Q: What surface of the target does the binder cover?

A: The target is a bacterial cysteine-rich domain-containing protein, possibly just one domain of it. The binder, a nanobody, lies across a pair of helices and reaches a partly hydrophobic patch on the neighbouring strands. All structures and binding changes here are computed predictions, not measurements.

Q: These are the sequences, each numbered sequentially rather than by an antibody scheme.

Target: MKTKTKRVFIPGCSLSSYSPELVGKVIDYLQNKLPGTGAILKCCGKPTKALGQYDEFKKRYAGLQEEIDALGADEIIVACQSCYLTMSASSPDQKVISLWELMPKIGMPEGTVGKAKDSDITFGVHDSCSTRDREDIHAGIRWIIDQLGYNTEEPPHTKENTRCCGFGGMVVPANPDLAQQIMEKRTAEFETDYLVTYCAACRASMIKGGKKAVHILNLIFGDVWTTESDFPGLEGSVASWVNRYKTKKKIQEVLS

Starting nanobody: EVQLQESGGGLVQAGGSLRLSCAASGRTDDLAIMGWFRQAPGKEREFVAEIYLATGLTYYADSVKGRFTISRDNAKNTVYLQMNSLKPEDTAVYYCAAESYFSSRYDYWGQGTQVTVSS

Modelled complex:
């Protein structure tokens, strides 16, 4: 008999490519707070859909839907707003919730409250443009950072008024010079050199725009960040493939 | 099924205080947020305050910030609204509401309790 799981975390391609370790830590966290939470390592197909390859998108998404159905899952947790939008539209029988609205409802990971109270960093908060209508995500992100104890800077264009990071709308492949200009214009809004993002693509864009950007999961899990910390750069294509494989293995290990 | 029972409403002079209570019963394990809404005659129901039951995170409508305080007692499955410095415009029926973890909206509502603030 196949084990049924009413709730699944779907990390998505971008986070899985960025950090298998963070995906594993999110799964552990969710299993502690919401026992019985499973995980599915499959892409929601957003890049294929955005390129106008609708038949290929439908094929990829059908495979994901089959896994959701096989587990009997009614509830889907995502960390990426693009995955939220794609899956909400493509899986109307499932309830999709963002990790960022969920965390205030279930609490911080053990031992993380106040851990960064003495950090010397001020993080500029970059809101993804796909979240403009999500006040709950904006509030959740700020609550998380505050609970950790980090100082923050808000840019002139924030929350519902945020500006694009330069990645969206497939601008990067269509017009790389325009994408770079948008990235640099966005990063110039911040006085601090250190940015926090909650989208792996936005993290990459802010680094390309000249800032030391991290994903909020890096703040939540692991050591406290300071101005002396070694901020990671961008992943290469080989590392991304290796990370997707490690994420698959990590999910298998955590769920076994 | 969750049932919500409000109490503590009544008549009070402007500048006075009241404390509303809302006790939740039934299947309360999945509740994530409890809150208060109010509706004056002829007006739309409006948000007043809410509290996240697991974390204690609170939000308030601008019209009540600094005057109202929401709190919880998880052992009693009860939330409270302490209303200080009451004004005649606070006169309304106050409704308790609750939201489950995976709901995008308040699923459960109480019957309401009348608050009347006289000048």

Where do they meet?

A: The binder's CDR2 covers the target's helical Pro104, Ala139 and Trp143, and all three CDRs converge on the target's Lys105. CDR3 also extends to the strands. This design is the first baseline, and any mutant that improves on the baseline replaces it.

Q: Does Glu99Ile weaken the interaction between the binder and the target?

A: No, the predicted interaction is essentially unaffected. Glu99, in the binder's CDR3, forms a salt bridge with the target's Lys105, while isoleucine makes no lasting contact. The bridge apparently adds little, perhaps because other binder residues also hold that lysine. The baseline keeps Glu99.

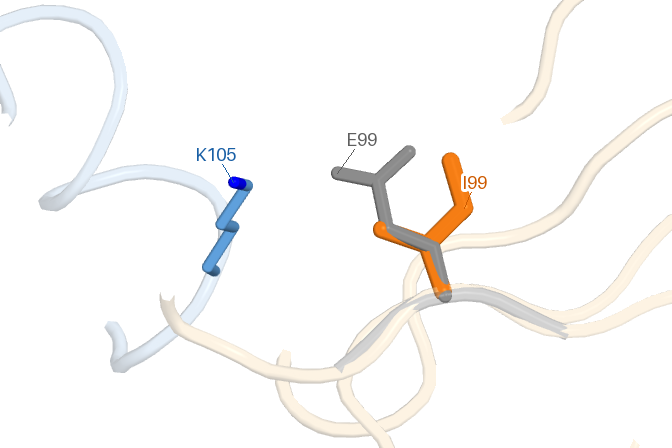
Glu99Ile beside the target's Lys105, with the old side chain gray, the new one orange and the target blue. Throughout, dashed lines are the polar contacts of just the one model drawn; the description keeps to bonds found in a majority of the models.

Q: Real talk, is Tyr52Phe+Phe102Leu bad news for binding?

A: Yes, predicted binding suffers badly. In the baseline, CDR2's Tyr52 rests against the target's Pro104 and Lys105, and CDR3's Phe102 nestles among the target's Arg7, Leu34, Glu75, Ile77 and Ile97. The mutant cannot be placed reliably on the target. One edit removes a hydroxyl and the other an aromatic ring, and this pair alone cannot tell us which matters.

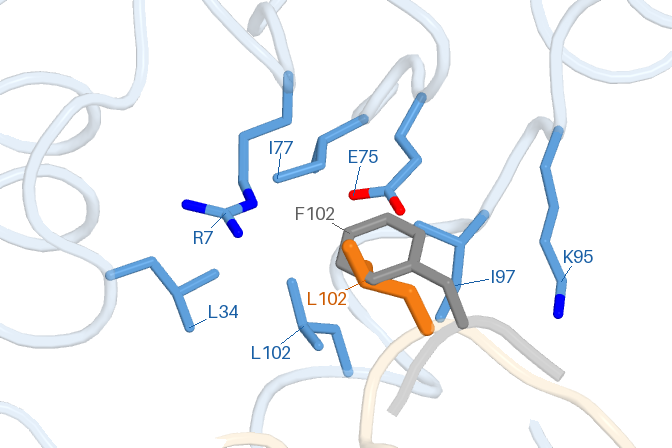
The Phe102Leu edit, with target residues including Arg7, Leu34, Ile77 and Ile97.

Q: Which better describes Phe102Leu on its own: a stronger binder than the baseline, or a weaker one?

A: A far weaker one, by prediction, again without a dependable docking position. Leucine is hydrophobic too, but probably lacks the reach and flat face to fill the patch around the target's Leu34, Ile77 and Ile97. This edit is enough to account for the double mutant's result, leaving the effect of Tyr52Phe unknown.

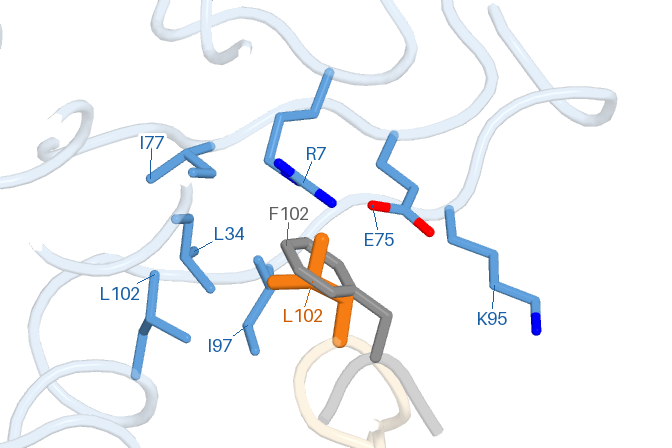
Phe102Leu amid the target's Arg7, Leu34, Glu75, Ile77 and Ile97.

Q: Does Leu57Met weaken the interaction?

A: No, the modelled interaction hardly changes. Leu57, in CDR2, leans on the target's Trp143. Methionine preserves that contact and also reaches the target's Pro104 and Ala139. Either flexible hydrophobic side chain seems to suit the tryptophan, and the extra contacts bring no clear benefit. Leu57 stays.

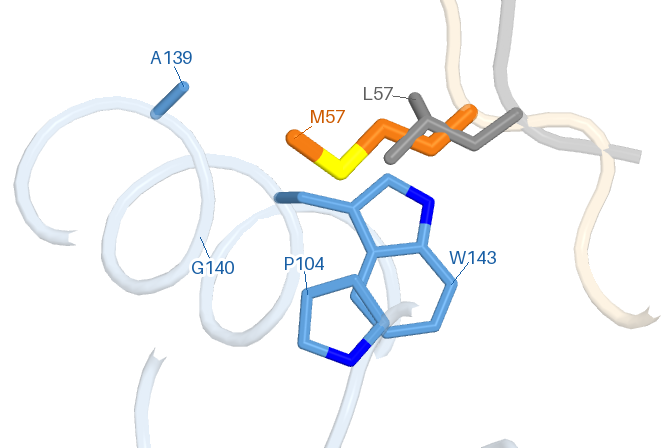
Leu57Met near the target's Pro104, Ala139 and Trp143.

Q: Is Tyr52Ile+Leu57Ser bad news for binding?

A: Yes, computed binding drops sharply, and no trustworthy arrangement of the complex emerges. The binder gives up both the ring lying against the target's Pro104 and Lys105 and the leucine against Trp143. A thinner hydrophobic face on CDR2 is a plausible cause, but the loss cannot be assigned to either edit.

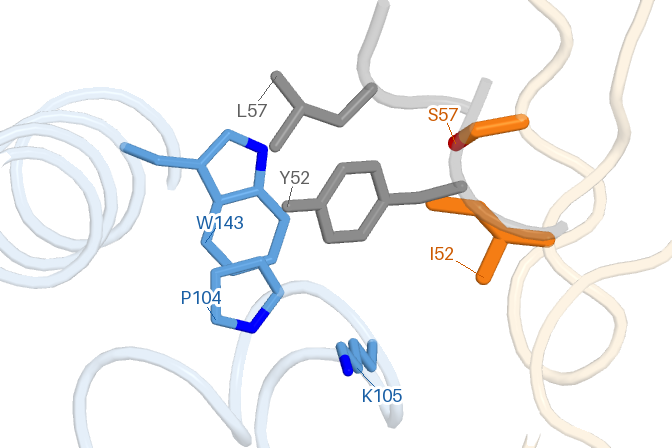
Tyr52Ile+Leu57Ser with the target's Pro104, Lys105 and Trp143.

Q: Is the Tyr59Arg mutant a stronger binder than the baseline, or a weaker one?

A: A stronger one, as predicted. Tyr59, in CDR2, touches the target's Ala139. Arginine retains that contact and adds a salt bridge to the target's Glu135, so its long, positively charged side chain seems well matched to this acidic edge. Elsewhere, the binder's Leu57 now meets the target's Pro104, and its Phe102 meets the target's Leu102. Arg59 enters the baseline.

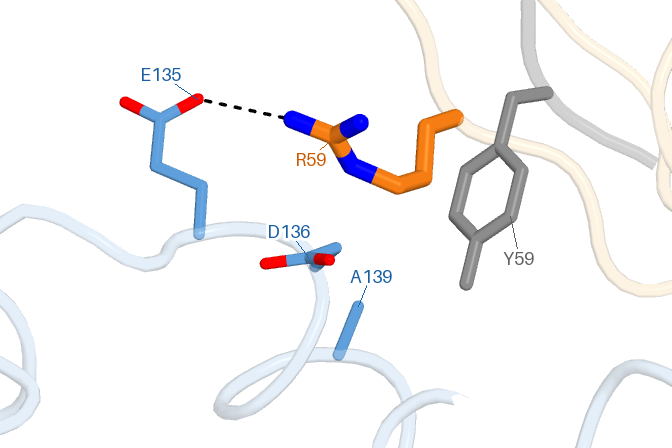
Tyr59Arg beside the target's Glu135, Asp136 and Ala139.

Q: Does Leu57Asp weaken the interaction?

A: Yes, it greatly weakens the predicted interaction. Leucine's contacts with the target's Pro104 and Trp143 give way to a hydrogen bond from aspartate to Trp143. The binder shifts: its Thr55 loses hold of Pro104, and its Asp30 and Arg27 come near the target's Lys6, one attracted and the other repelled. Since methionine is tolerated here, the likely problem is putting a short, charged group against a hydrophobic surface.

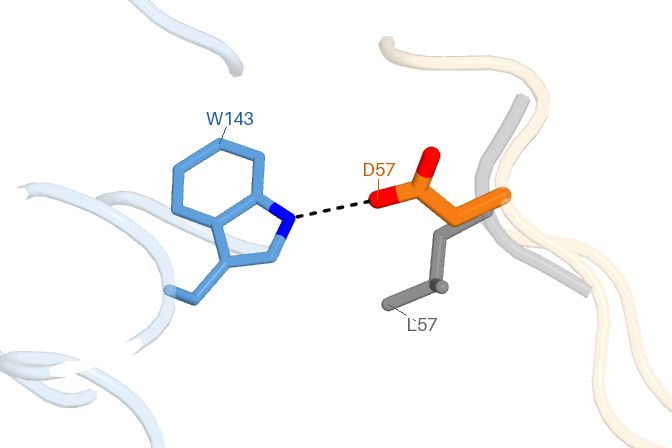
Leu57Asp at the target's Trp143, with the old binder overlaid on the new pose.

Q: Is Phe102Tyr bad news for binding?

A: Yes, binding is expected to suffer. Phenylalanine sits among the target's Arg7, Leu34, Glu75, Ile77, Ile97 and Leu102, but tyrosine loses those contacts and touches the target's Thr5 instead. Next door, the binder's Tyr101 trades one hydrogen bond to the target's Lys105 for another. The patch may have no room or partner for the added hydroxyl, so being aromatic is evidently not enough.

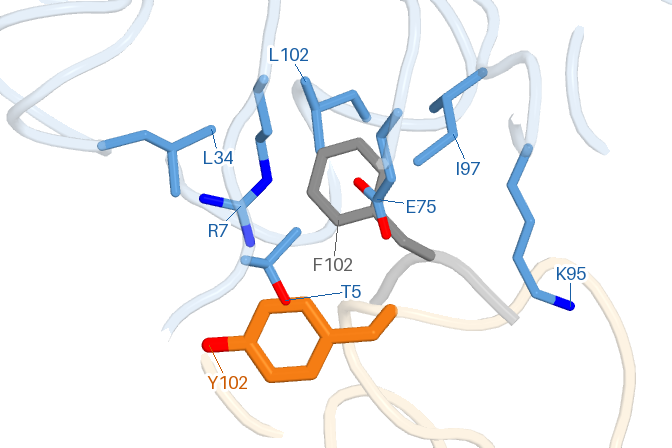
Phe102Tyr with target residues including Thr5, Arg7, Leu34 and Ile97.

Q: Which describes Ala54Lys+Thr55Val: stronger than the baseline, or weaker?

A: Stronger, in the prediction. Both positions are in CDR2. Ala54 only grazes the target's Lys105, whereas lysine reaches Ile106, presumably using its hydrocarbon stem. Valine gives up Thr55's hydrogen bond to the backbone of the target's Pro104 but still contacts Pro104 and Trp143, a plausible fit for a nonpolar side chain of the same size. The binder's Ser104 also gains a hydrogen bond to the target's Glu101. Neither edit can be credited separately, and both join Arg59 in the baseline.

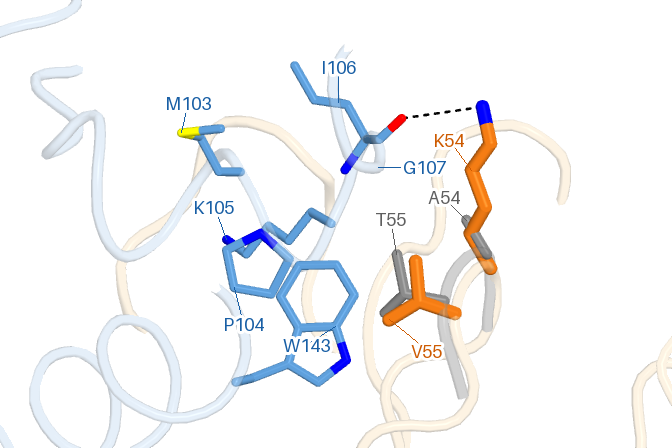
Ala54Lys+Thr55Val with target residues including Pro104, Lys105, Ile106 and Trp143.

Q: Does Ser100Leu weaken the interaction?

A: No, the computed interaction is about the same. Ser100, in CDR3, hydrogen-bonds through its backbone to the target's Lys105, while leucine only brushes that residue. The side chain seems to have little target surface to work with, and the lost bond has no evident cost. Ser100 remains.

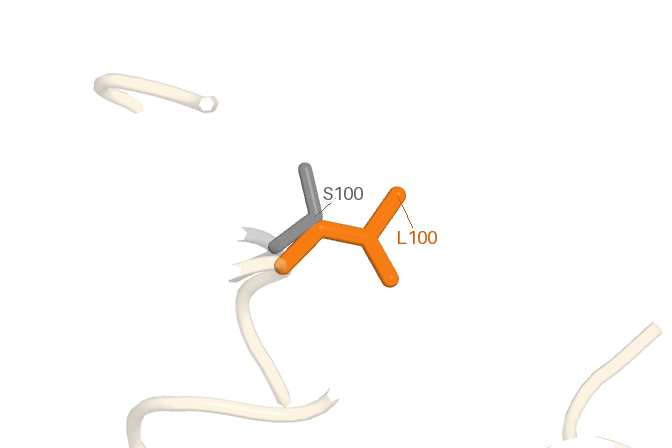
Ser100Leu, with no target residue near enough to be drawn.

Q: Real talk, is Tyr101Ile bad news for binding?

A: No, good news: predicted binding rises. The binder's Tyr101, in CDR3, lies against the target's Lys105 and Ile106 and makes a backbone hydrogen bond to Lys105. Isoleucine keeps only that bond, so the contacts do not explain the gain. A branched side chain might favor a useful loop shape, but that is conjecture. Ile101 is carried into the baseline.

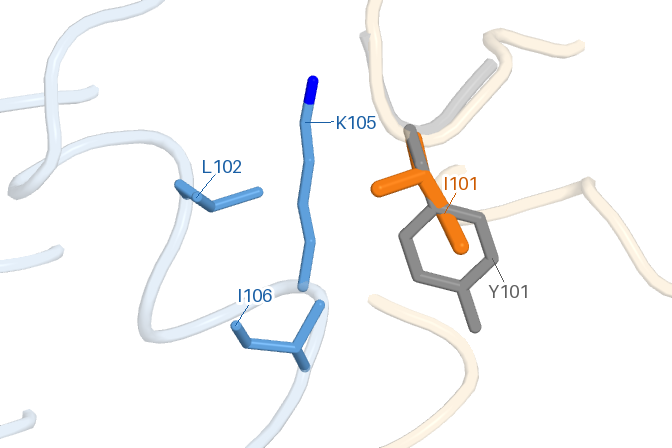
Tyr101Ile near the target's Leu102, Lys105 and Ile106.

Q: Is Tyr52Gly a stronger binder than the baseline, or a weaker one?

A: A much weaker one, as modelled. The ring that covers the target's Pro104 and Lys105 is gone, and glycine makes no persistent contact. The binder's Ser104 also loses a hydrogen bond to the target's Tyr84, and its Lys54 ends up near the like-charged target Lys33. Tyr52 probably helps seat the whole binder, though glycine could also loosen CDR2 itself.

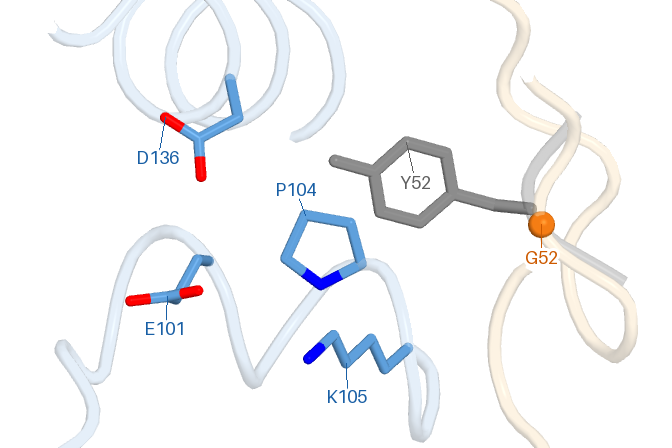
Tyr52Gly with the target's Glu101, Pro104, Lys105 and Asp136.

Q: Does Val55Arg weaken the interaction?

A: Yes, it severely weakens the predicted interaction, leaving the binder's placement uncertain. Val55 tucks against the target's Pro104 and Trp143, as threonine does in the starting design. Both side chains are small and uncharged, so arginine is probably too bulky or too polar for this spot.

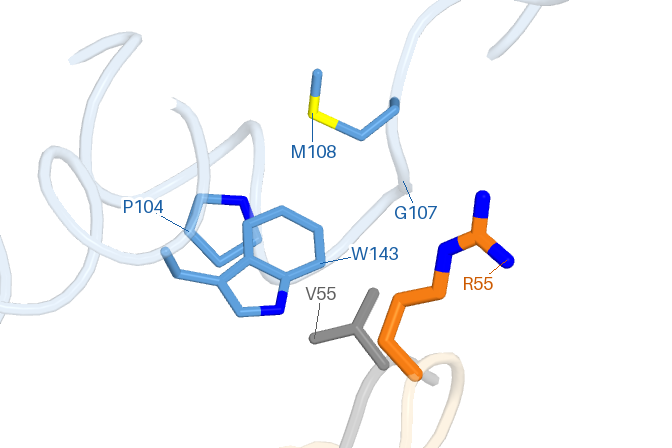
Val55Arg beside the target's Pro104, Gly107, Met108 and Trp143.

Q: Is Phe102Gln+Ser103Gln bad news for binding?

A: Yes, predicted binding suffers. The binder's Gln102 leaves the hydrophobic patch and hydrogen-bonds to the target's Thr5. Ser103's backbone bond to the target's Lys105 disappears, and Gln103 only skims the target's Glu75 and Lys95. The binder's Ile101 and Ser104 also lose their bonds to the target's Lys105 and Tyr84, respectively. CDR3 appears to slip out of position. That fits the other replacements of Phe102, although Ser103Gln may contribute.

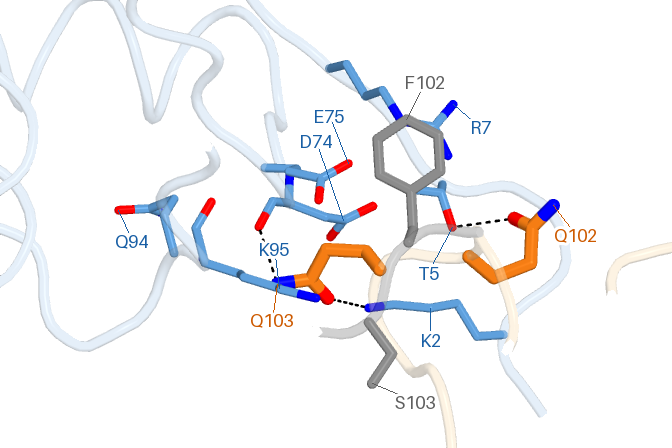
Phe102Gln+Ser103Gln near the target's Thr5, Arg7, Glu75 and Lys95, with the old binder overlaid on the new pose.

Q: Which design is best overall?

A: The one carrying Ala54Lys+Thr55Val+Tyr59Arg+Tyr101Ile. It is predicted to bind far better than the starting nanobody, with a confidently modelled interface.

Final nanobody: EVQLQESGGGLVQAGGSLRLSCAASGRTDDLAIMGWFRQAPGKEREFVAEIYLKVGLTRYADSVKGRFTISRDNAKNTVYLQMNSLKPEDTAVYYCAAESIFSSRYDYWGQGTQVTVSS

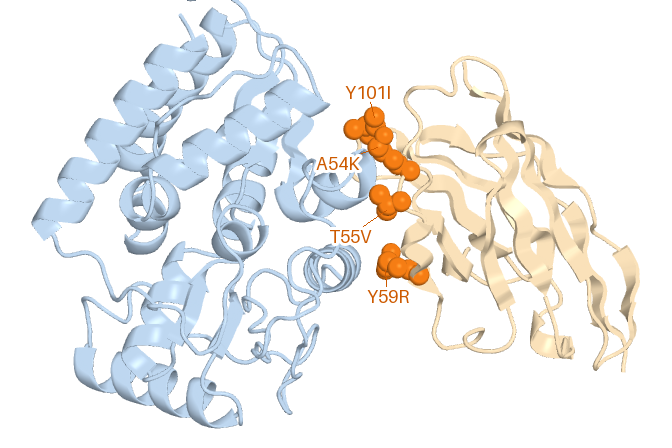
The whole final complex, with the target pale blue, the binder pale orange and the side chains that differ from the start as orange spheres.

Q: What does this target want from a binder?

A: The predictions favor two nonpolar footholds. One is the binder's Phe102 in the patch around the target's Leu34, Ile77 and Ile97. The other is CDR2 across the target's Pro104, Lys105 and Trp143, with Tyr52's ring, a small uncharged residue at 55, and leucine or methionine at 57.

Around these, they favor Arg59 paired with the target's Glu135, Lys54 together with Val55, and isoleucine over tyrosine at binder position 101. CDR3 holds the target's Lys105 through backbone hydrogen bonds from Ile101 and Ser103, while binder positions 99 and 100 each tolerate a hydrophobic replacement.

They argue against stripping away the side chain at 52, putting arginine at 55 or aspartate at 57, and replacing Phe102, even with something as similar as leucine or tyrosine.